Interviewer: The target is the pheromone/general odorant binding protein from Cinara cedri, and the starting binder is a nanobody. Here are both sequences.
Target: MALWKLQVSVLWCGLALLCSSFVNGKYSAEDVDLFGNLCNATKEDMDVVKNYDVPSTETGKCFMKCLCEKSGMLDSYGKYSRTGTKEVLTKYWPETPVNIITKVNDACYMESLKISPTELGTCNYYYKVKKCLNTQYKRYGML
Starting binder: EVQLVESGGGVVQPGGSLRLSCVASRIDVSLSFNAWYRQTPGNQRDWLATIFFGGDIAYADSVKGRFTVSRDNAKNTVYLQMNSLRPEDTALYYCRDMFSNYWGQGTLVTVSS

Computed backbone of the complex, before any changes:
Amino acid sequence: MALWKLQVSVLWCGLALLCSSFVNGKYSAEDVDLFGNLCNATKEDMDVVKNYDVPSTETGKCFMKCLCEKSGMLDSYGKYSRTGTKEVLTKYWPETPVNIITKVNDACYMESLKISPTELGTCNYYYKVKKCLNTQYKRYGML
Amino acid sequence: EVQLVESGGGVVQPGGSLRLSCVASRIDVSLSFNAWYRQTPGNQRDWLATIFFGGDIAYADSVKGRFTVSRDNAKNTVYLQMNSLRPEDTALYYCRDMFSNYWGQGTLVTVSS
């Protein structure tokens, strides 16, 4: 029966049947509030995330940085980890075919290589990473 | 299917300590977000702490400095060490896998003199 992401959507009196987080696609509005508060996001930033988008305010970009740092998607230098991100995507979208996971991961790994090295560690670096991922999630219907 | 089983609850005097365990199956705790919550009668569940990928930990202000989360990946277990317990810590304690939204059954902690 049902992968844990599908069971979350189906088995729990399904108010959160839709993917609500651009990071992993399954956060409830309540979880967005929790992570937003932990990451010092504003209500406006959290509302953008609840609507399946990536906030572009300064605090919203730093919210993205905070989420990346906690997700297992970064290497020890704070860069997009091709291997780490594939593992995260596979775990949190277990129903998505591996070839789709690979396409999403490779697309955003290649995009991350275009980000200026001077932006590494800044909130803008992680905003660009999350923006790429969110675009790919929408492209493949993962949201 | 993911299963989470809490244990270690009991009765303790104020100032005492307890260690709760949450044993997971069919999920690798090192690759998930594991959280502890508690609930008193008539109230919503309160978030207490989360251990993230890579081992970073966040605590609610109400328990910071008194409660400690740890993880033993070999046993696939998350722990909540509770020190300096107070009567207001009396509650049903739950562990949760935050991505799958699976919850344990809860374990009761009673702090009474």
């Amino acid at each position: 029966m049902a992968l844990w992401k599908l069971q979350v959507s189906v088995l729990w009196c399904g108010l959160a049947l839709l993917c609500s987080s651009f990071v992993n696609g399954k956060y409830s509005a309540e979880d967005v509030d929790l992570f937003g508060n932990l990451c010092n996001a504003t209500k406006e930033d959290m509302d953008v995330v609840k609507n399946y988008d990536v906030p572009s305010t300064e605090t919203g970009k730093c919210f993205m940085k905070c989420l990346c740092e906690k997700s297992g998607m970064l290497d020890s230098y704070g860069k997009y980890s091709r291997t780490g991100t594939k593992e995260v995507l596979t775990k949190y979208w277990p129903e998505t075919p591996v070839n789709i996971i690979t396409k999403v991961n490779d697309a955003c790994y290649m995009e991350s290589l275009k980000i200026s090295p001077t932006e590494l560690g800044t909130c803008n670096y992680y905003y660009k990473v999350k923006k790429c991922l969110n675009t790919q999630y929408k492209r493949y219907g993962m949201l | 299917e993911v299963q989470l089983v809490e244990s270690g609850g009991g009765v303790v005097q104020p100032g005492g300590s307890l260690r709760l365990s949450c044993v997971a199956s069919r999920i690798d705790v090192s690759l998930s977000f594991n959280a502890w919550y508690r609930q008193t009668p008539g109230n919503q569940r309160d978030w207490l702490a989360t251990i993230f990928f890579g081992g970073d930990i966040a605590y609610a202000d109400s328990v910071k400095g008194r409660f400690t989360v740890s993880r033993d990946n070999a046993k696939n277990t998350v722990y909540l060490q509770m020190n300096s317990l107070r009567p207001e810590d009396t509650a049903l304690y739950y562990c949760r896998d935050m991505f799958s939204n699976y919850w344990g059954q809860g374990t009761l902690v009673t702090v009474s003199s």
Every structure and binding effect discussed here is computed; none has been measured. Counting residues straight along each chain, the first candidate carries two replacements, S32→E in CDR1 and M98→R in CDR3. What do the old residues do?

Designer: The binder's S32 only grazes the target's K91, while M98 lies against the target's F35. The pair is predicted to be deleterious, so the template stays as it is. The model finds no reliable placement for either new side chain. One plausible factor is that arginine brings charge to a spot where methionine had a greasy neighbor, but the two replacements come together and can't be judged separately.

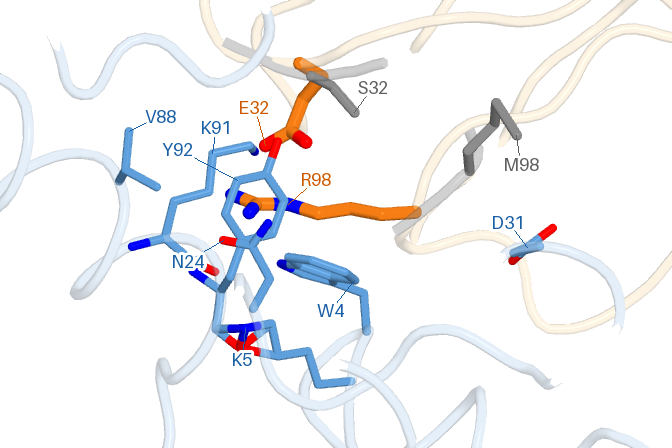
S32→E and M98→R, with the old side chains in gray, the new ones in orange and target residues including D31, K91 and Y92 in blue. These views use one predicted model apiece and draw its polar contacts as dashes; some don't hold up in repeat predictions, and the text doesn't count them.

Interviewer: The second candidate changes neighbors in CDR2: F52→Q and F53→W. What is at stake there?

Designer: Quite a lot of contact. F52 packs against the target's F35, L38 and K70, and F53 against its S71, G72 and V88. Together the replacements are expected to reduce affinity, and the template is kept. Neither new residue gets a trustworthy position. Glutamine is polar where F52 met mostly greasy surface, and tryptophan is bulkier than phenylalanine, so either could contribute.

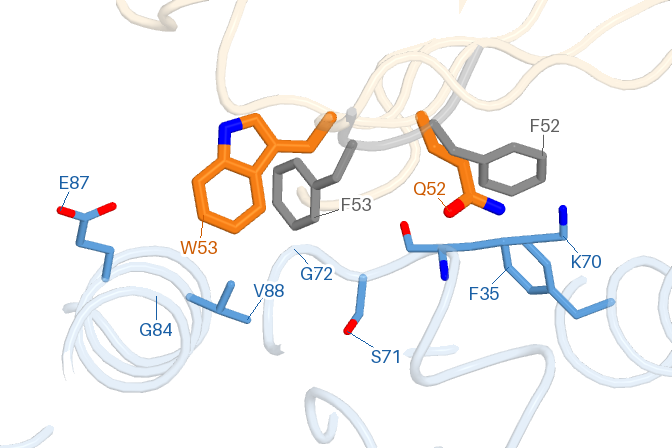
F52→Q and F53→W beside the target's F35, K70, S71, G72 and V88.

Interviewer: Next, F33→W in CDR1 is paired with S100→D in CDR3. Do both positions touch the target?

Designer: Only F33 does so steadily, resting on the target's F35, K70 and S71; S100 has no lasting contact. This candidate is also predicted to be deleterious, and the template doesn't change. The new side chains can't be placed with confidence. The larger tryptophan may not fit where phenylalanine did, though the added aspartate could matter too.

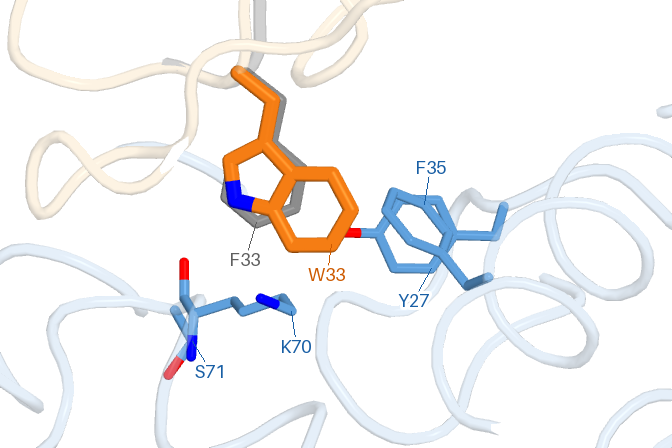
F33→W near the target's Y27, F35, K70 and S71.

Interviewer: Now a single replacement, F52→Y. That keeps the ring and adds a hydroxyl. Is F52 still making the same contacts?

Designer: Yes, with the target's F35, L38 and K70. Even this small change is expected to reduce affinity, so F52 remains. The model offers no dependable pose for the tyrosine. The likely problem is the polar hydroxyl, since the ring itself is retained and two of the three neighbors are greasy.

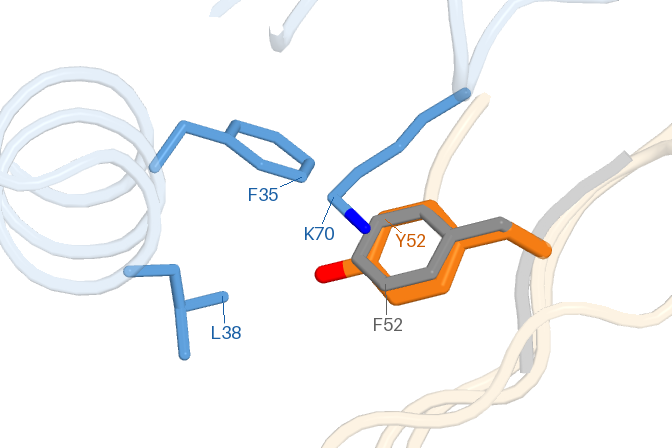
F52→Y with the target's F35, L38 and K70.

Interviewer: The same swap is then made at two other phenylalanines at once, F33→Y and F53→Y. What do they hold?

Designer: F33 sits on the target's F35, K70 and S71, and F53 on its S71, G72 and V88. The double replacement is predicted to be deleterious, leaving the template untouched. Again, no firm position emerges for either tyrosine. Two extra hydroxyls at closely packed sites may be unwelcome, but this candidate can't say which one matters more.

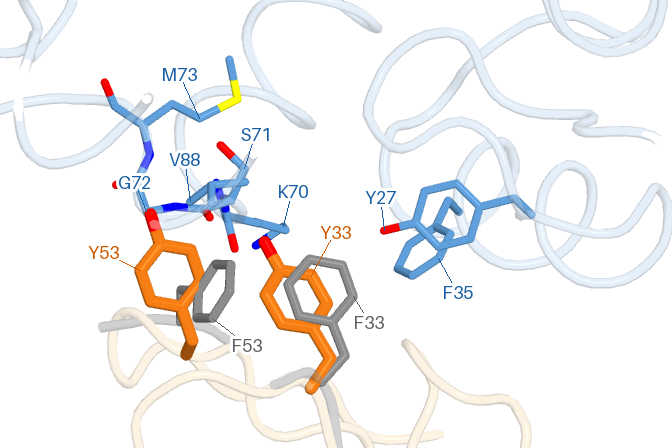
F33→Y and F53→Y around the target's F35, K70, S71, G72 and V88.

Interviewer: L31→T in CDR1 trades a greasy side chain for a smaller one with a hydroxyl. Does L31 contribute much?

Designer: Very little: it just brushes the target's K91. The replacement is expected to enhance affinity by a large margin, and T31 joins the template. T31 now hydrogen-bonds to K91 through both its side chain and its backbone. The binder also shifts, and F33 gives up its contacts with the target's K70 and S71, keeping F35. A polar residue probably suits the charged K91 better than leucine does.

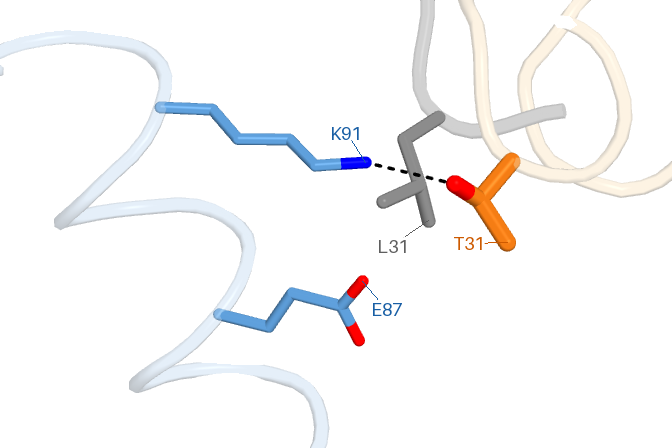
L31→T next to the target's E87 and K91.

Interviewer: With T31 in place, F33→Y is tried alone. What does F33 still touch?

Designer: Just the target's F35. The tyrosine is predicted to be strongly deleterious, so F33 stays in the template. Its pose is not one the model trusts, which limits any explanation. Still, a hydroxyl added beside a greasy phenylalanine is a reasonable suspect.

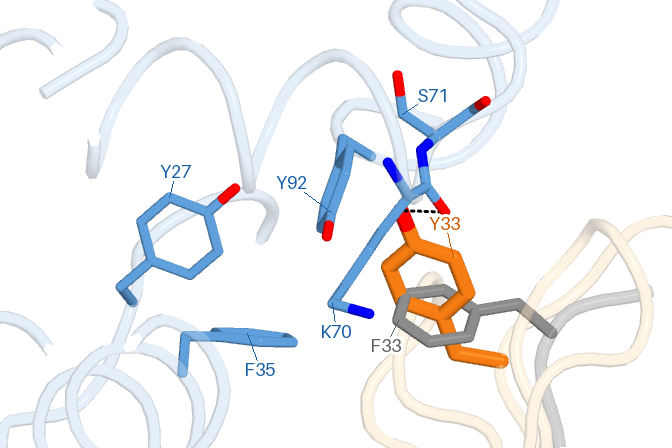
F33→Y with the target's Y27, F35, K70, S71 and Y92.

Interviewer: R96→Q in CDR3 removes a positive charge. Who is the partner?

Designer: The target's D31, with which R96 forms a salt bridge. Losing that charge is expected to reduce affinity greatly, and R96 is retained. The glutamine has no well-defined placement. It is still polar but uncharged, so it can't replace the attraction between opposite charges, which is the probable cause.

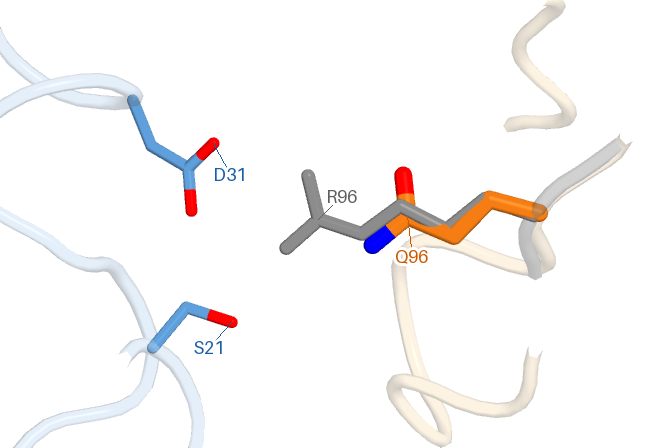
R96→Q facing the target's D31, with S21 also drawn.

Interviewer: F52→R goes the other way, putting a charge where a ring was. What surrounds F52 in this template?

Designer: The target's F35 and K70. The replacement is predicted to be strongly deleterious, and the phenylalanine is kept. No credible pose is found for the arginine. It would swap a greasy side chain for a positive one in a neighborhood that already contains a lysine, so both lost packing and repulsion are possible reasons.

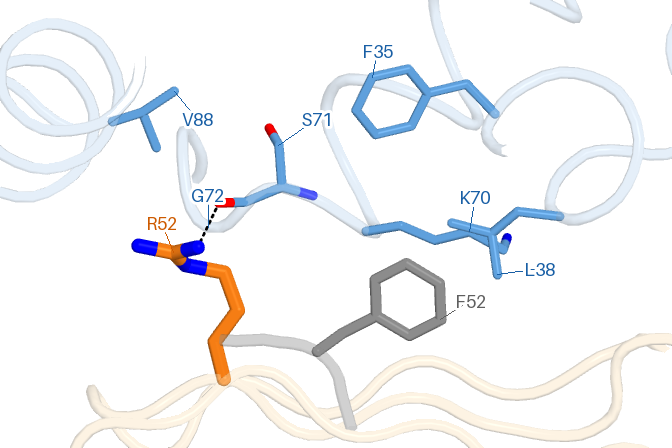
F52→R among the target's F35, L38, K70, S71, G72 and V88.

Interviewer: One position along, F53→R. Could a positive charge find a partner there?

Designer: F53 itself packs on the target's S71 and G72, and the arginine does find a partner. Even so, it is expected to reduce affinity, and the template stands. R53 packs on the target's E87 and makes a salt bridge with it, while the binder shifts and F99 gains contact with V88. But R53 also lies close to K91, another positive charge, and it loses the old contacts with S71 and G72. Those costs may outweigh the new bridge.

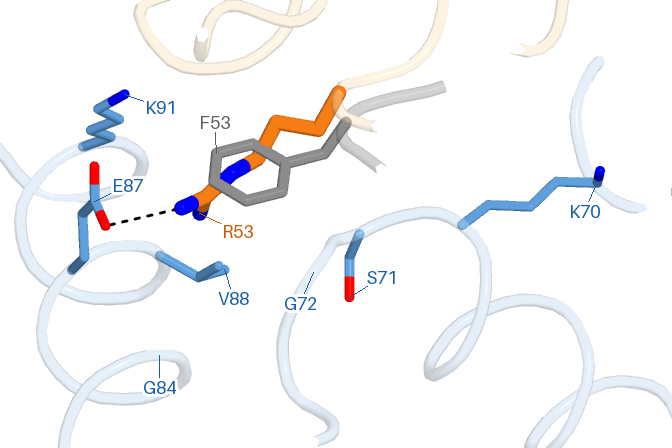
F53→R near the target's S71, G72, E87, V88 and K91.

Interviewer: F53→V keeps the site greasy but makes it much smaller. Does that give up contact with S71 and G72?

Designer: No, V53 keeps both. It is predicted to be highly beneficial, and it enters the template. Its backbone now hydrogen-bonds with the backbone of the target's K70. Elsewhere, T31 gains a hydrogen bond to E87, and F33 regains K70 and S71. A compact side chain may let the binder sit closer here, though that is an inference from the contacts.

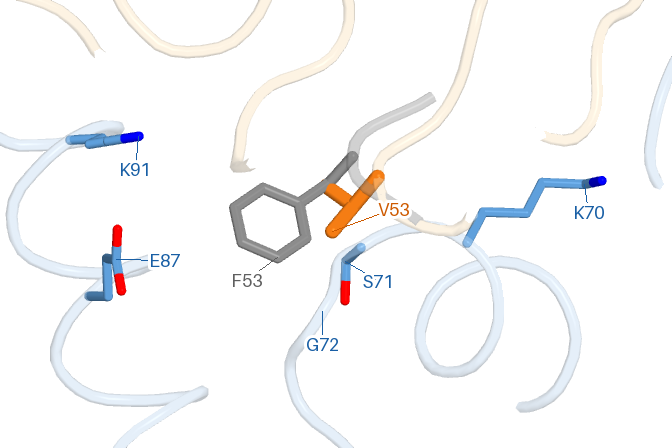
F53→V with the target's K70, S71, G72, E87 and K91.

Interviewer: D56→N in CDR2 is nearly the same size but has no charge. What does D56 do?

Designer: It forms a salt bridge with the target's K70. The asparagine is expected to reduce affinity sharply, so D56 remains. N56 makes no steady contact with the target at all. Losing the opposite charge is the simplest explanation in this template.

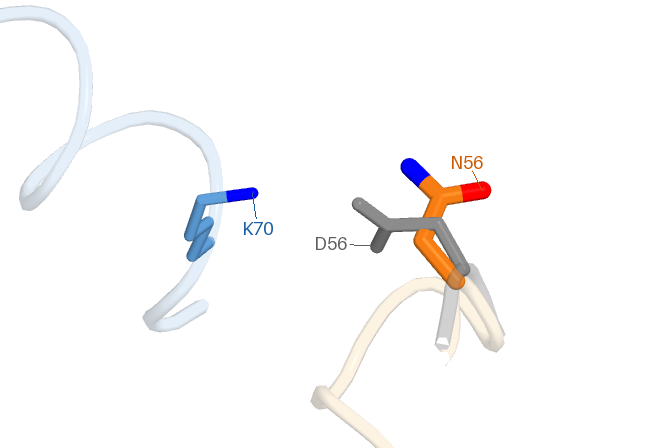
D56→N beside the target's K70.

Interviewer: F99→Y in CDR3 adds a hydroxyl at another ring. Is this site as greasy as the others?

Designer: It is more mixed: F99 packs on the target's S71, V88, K91 and Y92. The tyrosine is predicted to be deleterious, and the template keeps F99. Its side chain does hydrogen-bond to the backbone of S71, and it still packs on V88, K91 and Y92. But the binder shifts, T31 loses its bond to E87, and F33 loses K70 and S71. The new bond probably doesn't repay those losses.

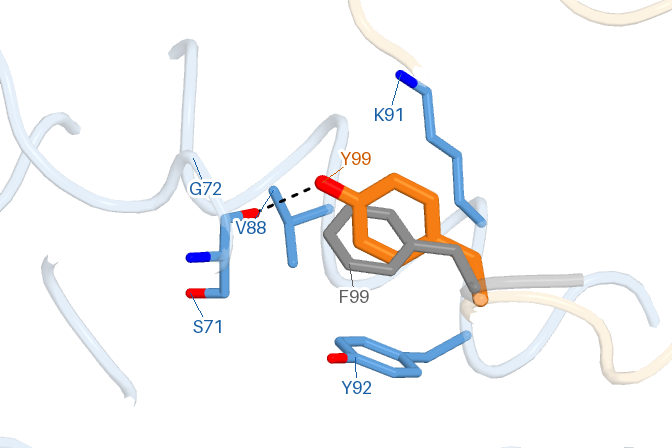
F99→Y against the target's S71, V88, K91 and Y92.

Interviewer: Two CDR1 replacements come together next, I27→L and S32→T. Both seem conservative. What do the originals touch?

Designer: Both meet the target's K91: I27 packs on it, and S32 makes only slight contact. The pair is predicted to be neutral, so it isn't carried forward. That is surprising, because neither new residue holds a steady contact, and T31 loses its bond to E87 and its backbone bond to K91. The contacts don't explain why the predicted cost is so small.

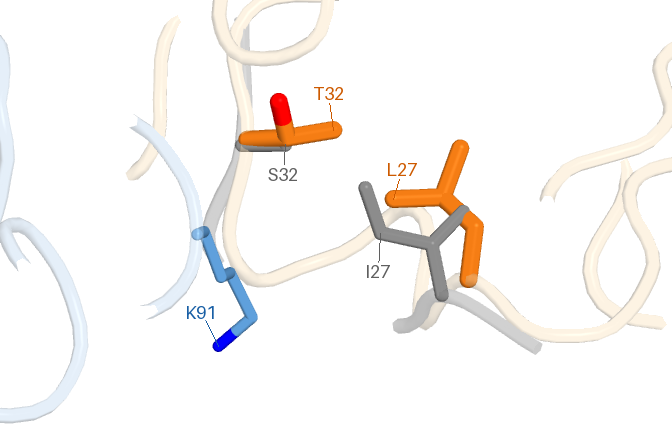
I27→L and S32→T close to the target's K91.

Interviewer: F33→I removes the ring altogether. Given what F33 touches, is that a risk?

Designer: It looks like one, since F33 packs on the target's F35, K70 and S71. Yet the replacement is expected to leave affinity about unchanged, and the template keeps F33. I33 only skims K70 and S71. Isoleucine is smaller but still greasy, which may be why it is tolerated.

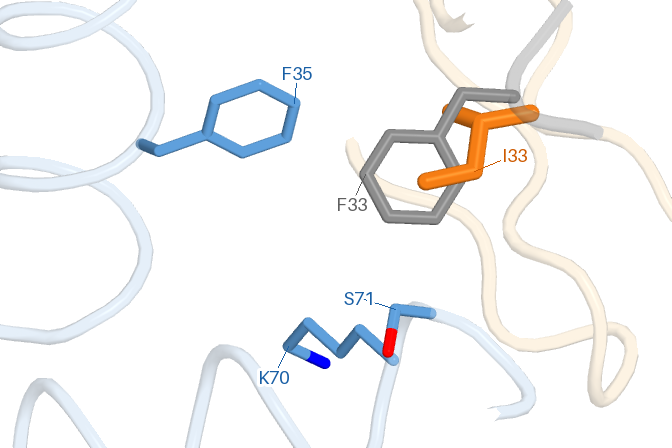
F33→I over the target's F35, K70 and S71.

Interviewer: F33→I then returns alongside F99→M. What does F99 bring to the comparison?

Designer: F99 packs on the target's S71, V88, K91 and Y92, and F33 on F35, K70 and S71. The pair is predicted to be beneficial, and both replacements move into the template. M99 keeps all four of the contacts F99 had, while I33 rests on F35. S32 also gains packing on K91, and F52 on L38. Since F33→I alone was about neutral, the gain probably depends on M99, by itself or in combination; F99→M is never tested alone. Methionine's flexible, greasy chain may fit this mixed surface well.

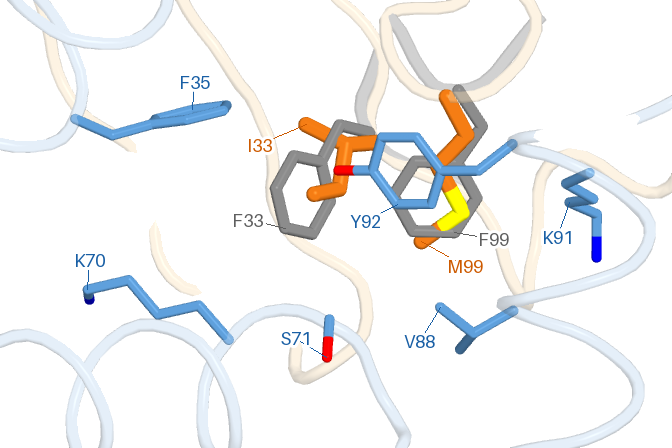
F33→I and F99→M with the target's F35, K70, S71, V88, K91 and Y92.

Interviewer: M99→L offers a different greasy shape at the same place. Does it reach as far?

Designer: Not quite. M99 touches the target's S71, V88, K91 and Y92, whereas L99 keeps V88 and K91 only. The prediction is neutral all the same, and M99 stays. I33 picks up S71, which may partly compensate. Both side chains are greasy and without a ring, so the similarity is plausible.

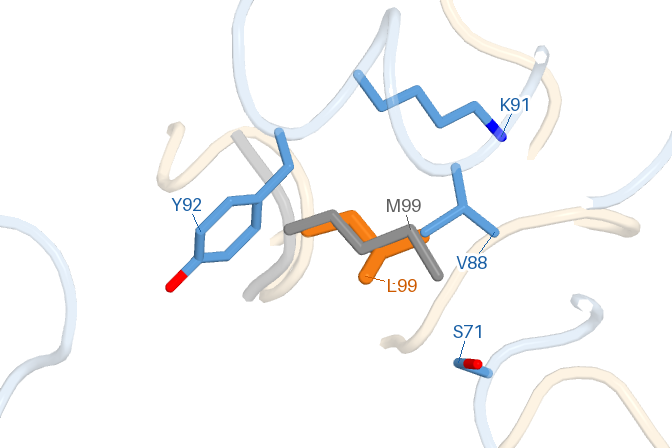
M99→L by the target's S71, V88, K91 and Y92.

Interviewer: Back to D56, this time D56→S. Is the bridge to K70 still there in this template?

Designer: It is, and serine can't replace it. Still, the replacement is predicted to be neutral, and D56 is kept. S56 hardly contacts K70. The lost charge doesn't account for this result, given how costly asparagine looked earlier. The surrounding template differs between the two candidates, and the contacts don't settle which factor matters.

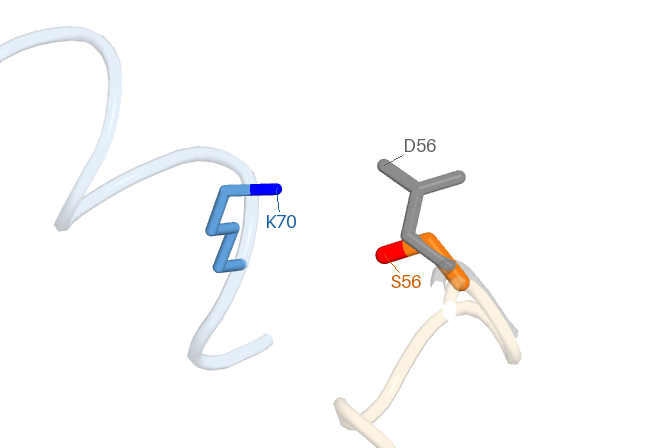
D56→S near the target's K70.

Interviewer: So which design stands at the end, and how does it compare with the start?

Designer: It is the template carrying L31→T, F33→I, F53→V and F99→M. It is expected to have far higher affinity than the starting binder, and its modelled interface is confident.
Final binder: EVQLVESGGGVVQPGGSLRLSCVASRIDVSTSINAWYRQTPGNQRDWLATIFVGGDIAYADSVKGRFTVSRDNAKNTVYLQMNSLRPEDTALYYCRDMMSNYWGQGTLVTVSS

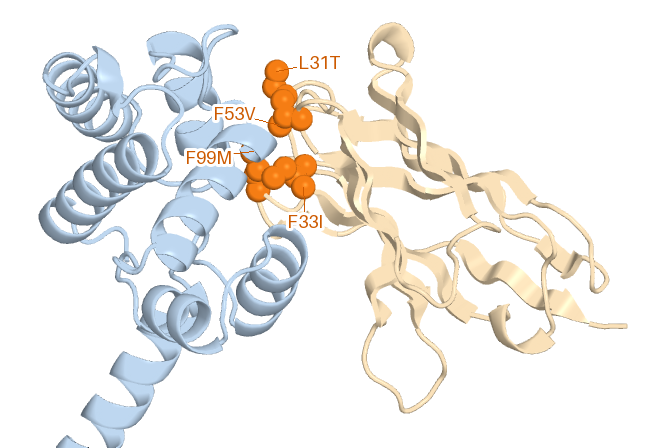
The whole final complex, with the target in pale blue, the binder in pale orange and the side chains that differ from the start as orange spheres.

Interviewer: What does this target seem to want from a binder?

Designer: The predictions favor a greasy center with polar and charged contacts around it. At 52, keep phenylalanine against the target's F35, L38 and K70: tyrosine and arginine each look harmful alone, and glutamine does in a pair. At 33, phenylalanine and isoleucine appear interchangeable against F35, while tyrosine looks costly; tryptophan was tried only with another change. At 53, small, greasy valine is favored beside S71 and G72, over the original phenylalanine and over arginine, despite the latter's bridge to E87.

At 99, a greasy side chain without a ring seems to suit S71, V88, K91 and Y92. Methionine and leucine look similar, and tyrosine's extra hydrogen bond doesn't help. At 31, threonine is favored over leucine for its bonds to K91 and E87.

For charge, keep R96 opposite D31, since glutamine is predicted to be very costly. An aspartate at 56 facing K70 is the cautious choice, but its value is less certain: asparagine looks harmful and serine does not. Above all, avoid adding polar groups to the greasy contacts at 33 and 52, and don't assume that one new bond will pay for contacts lost elsewhere.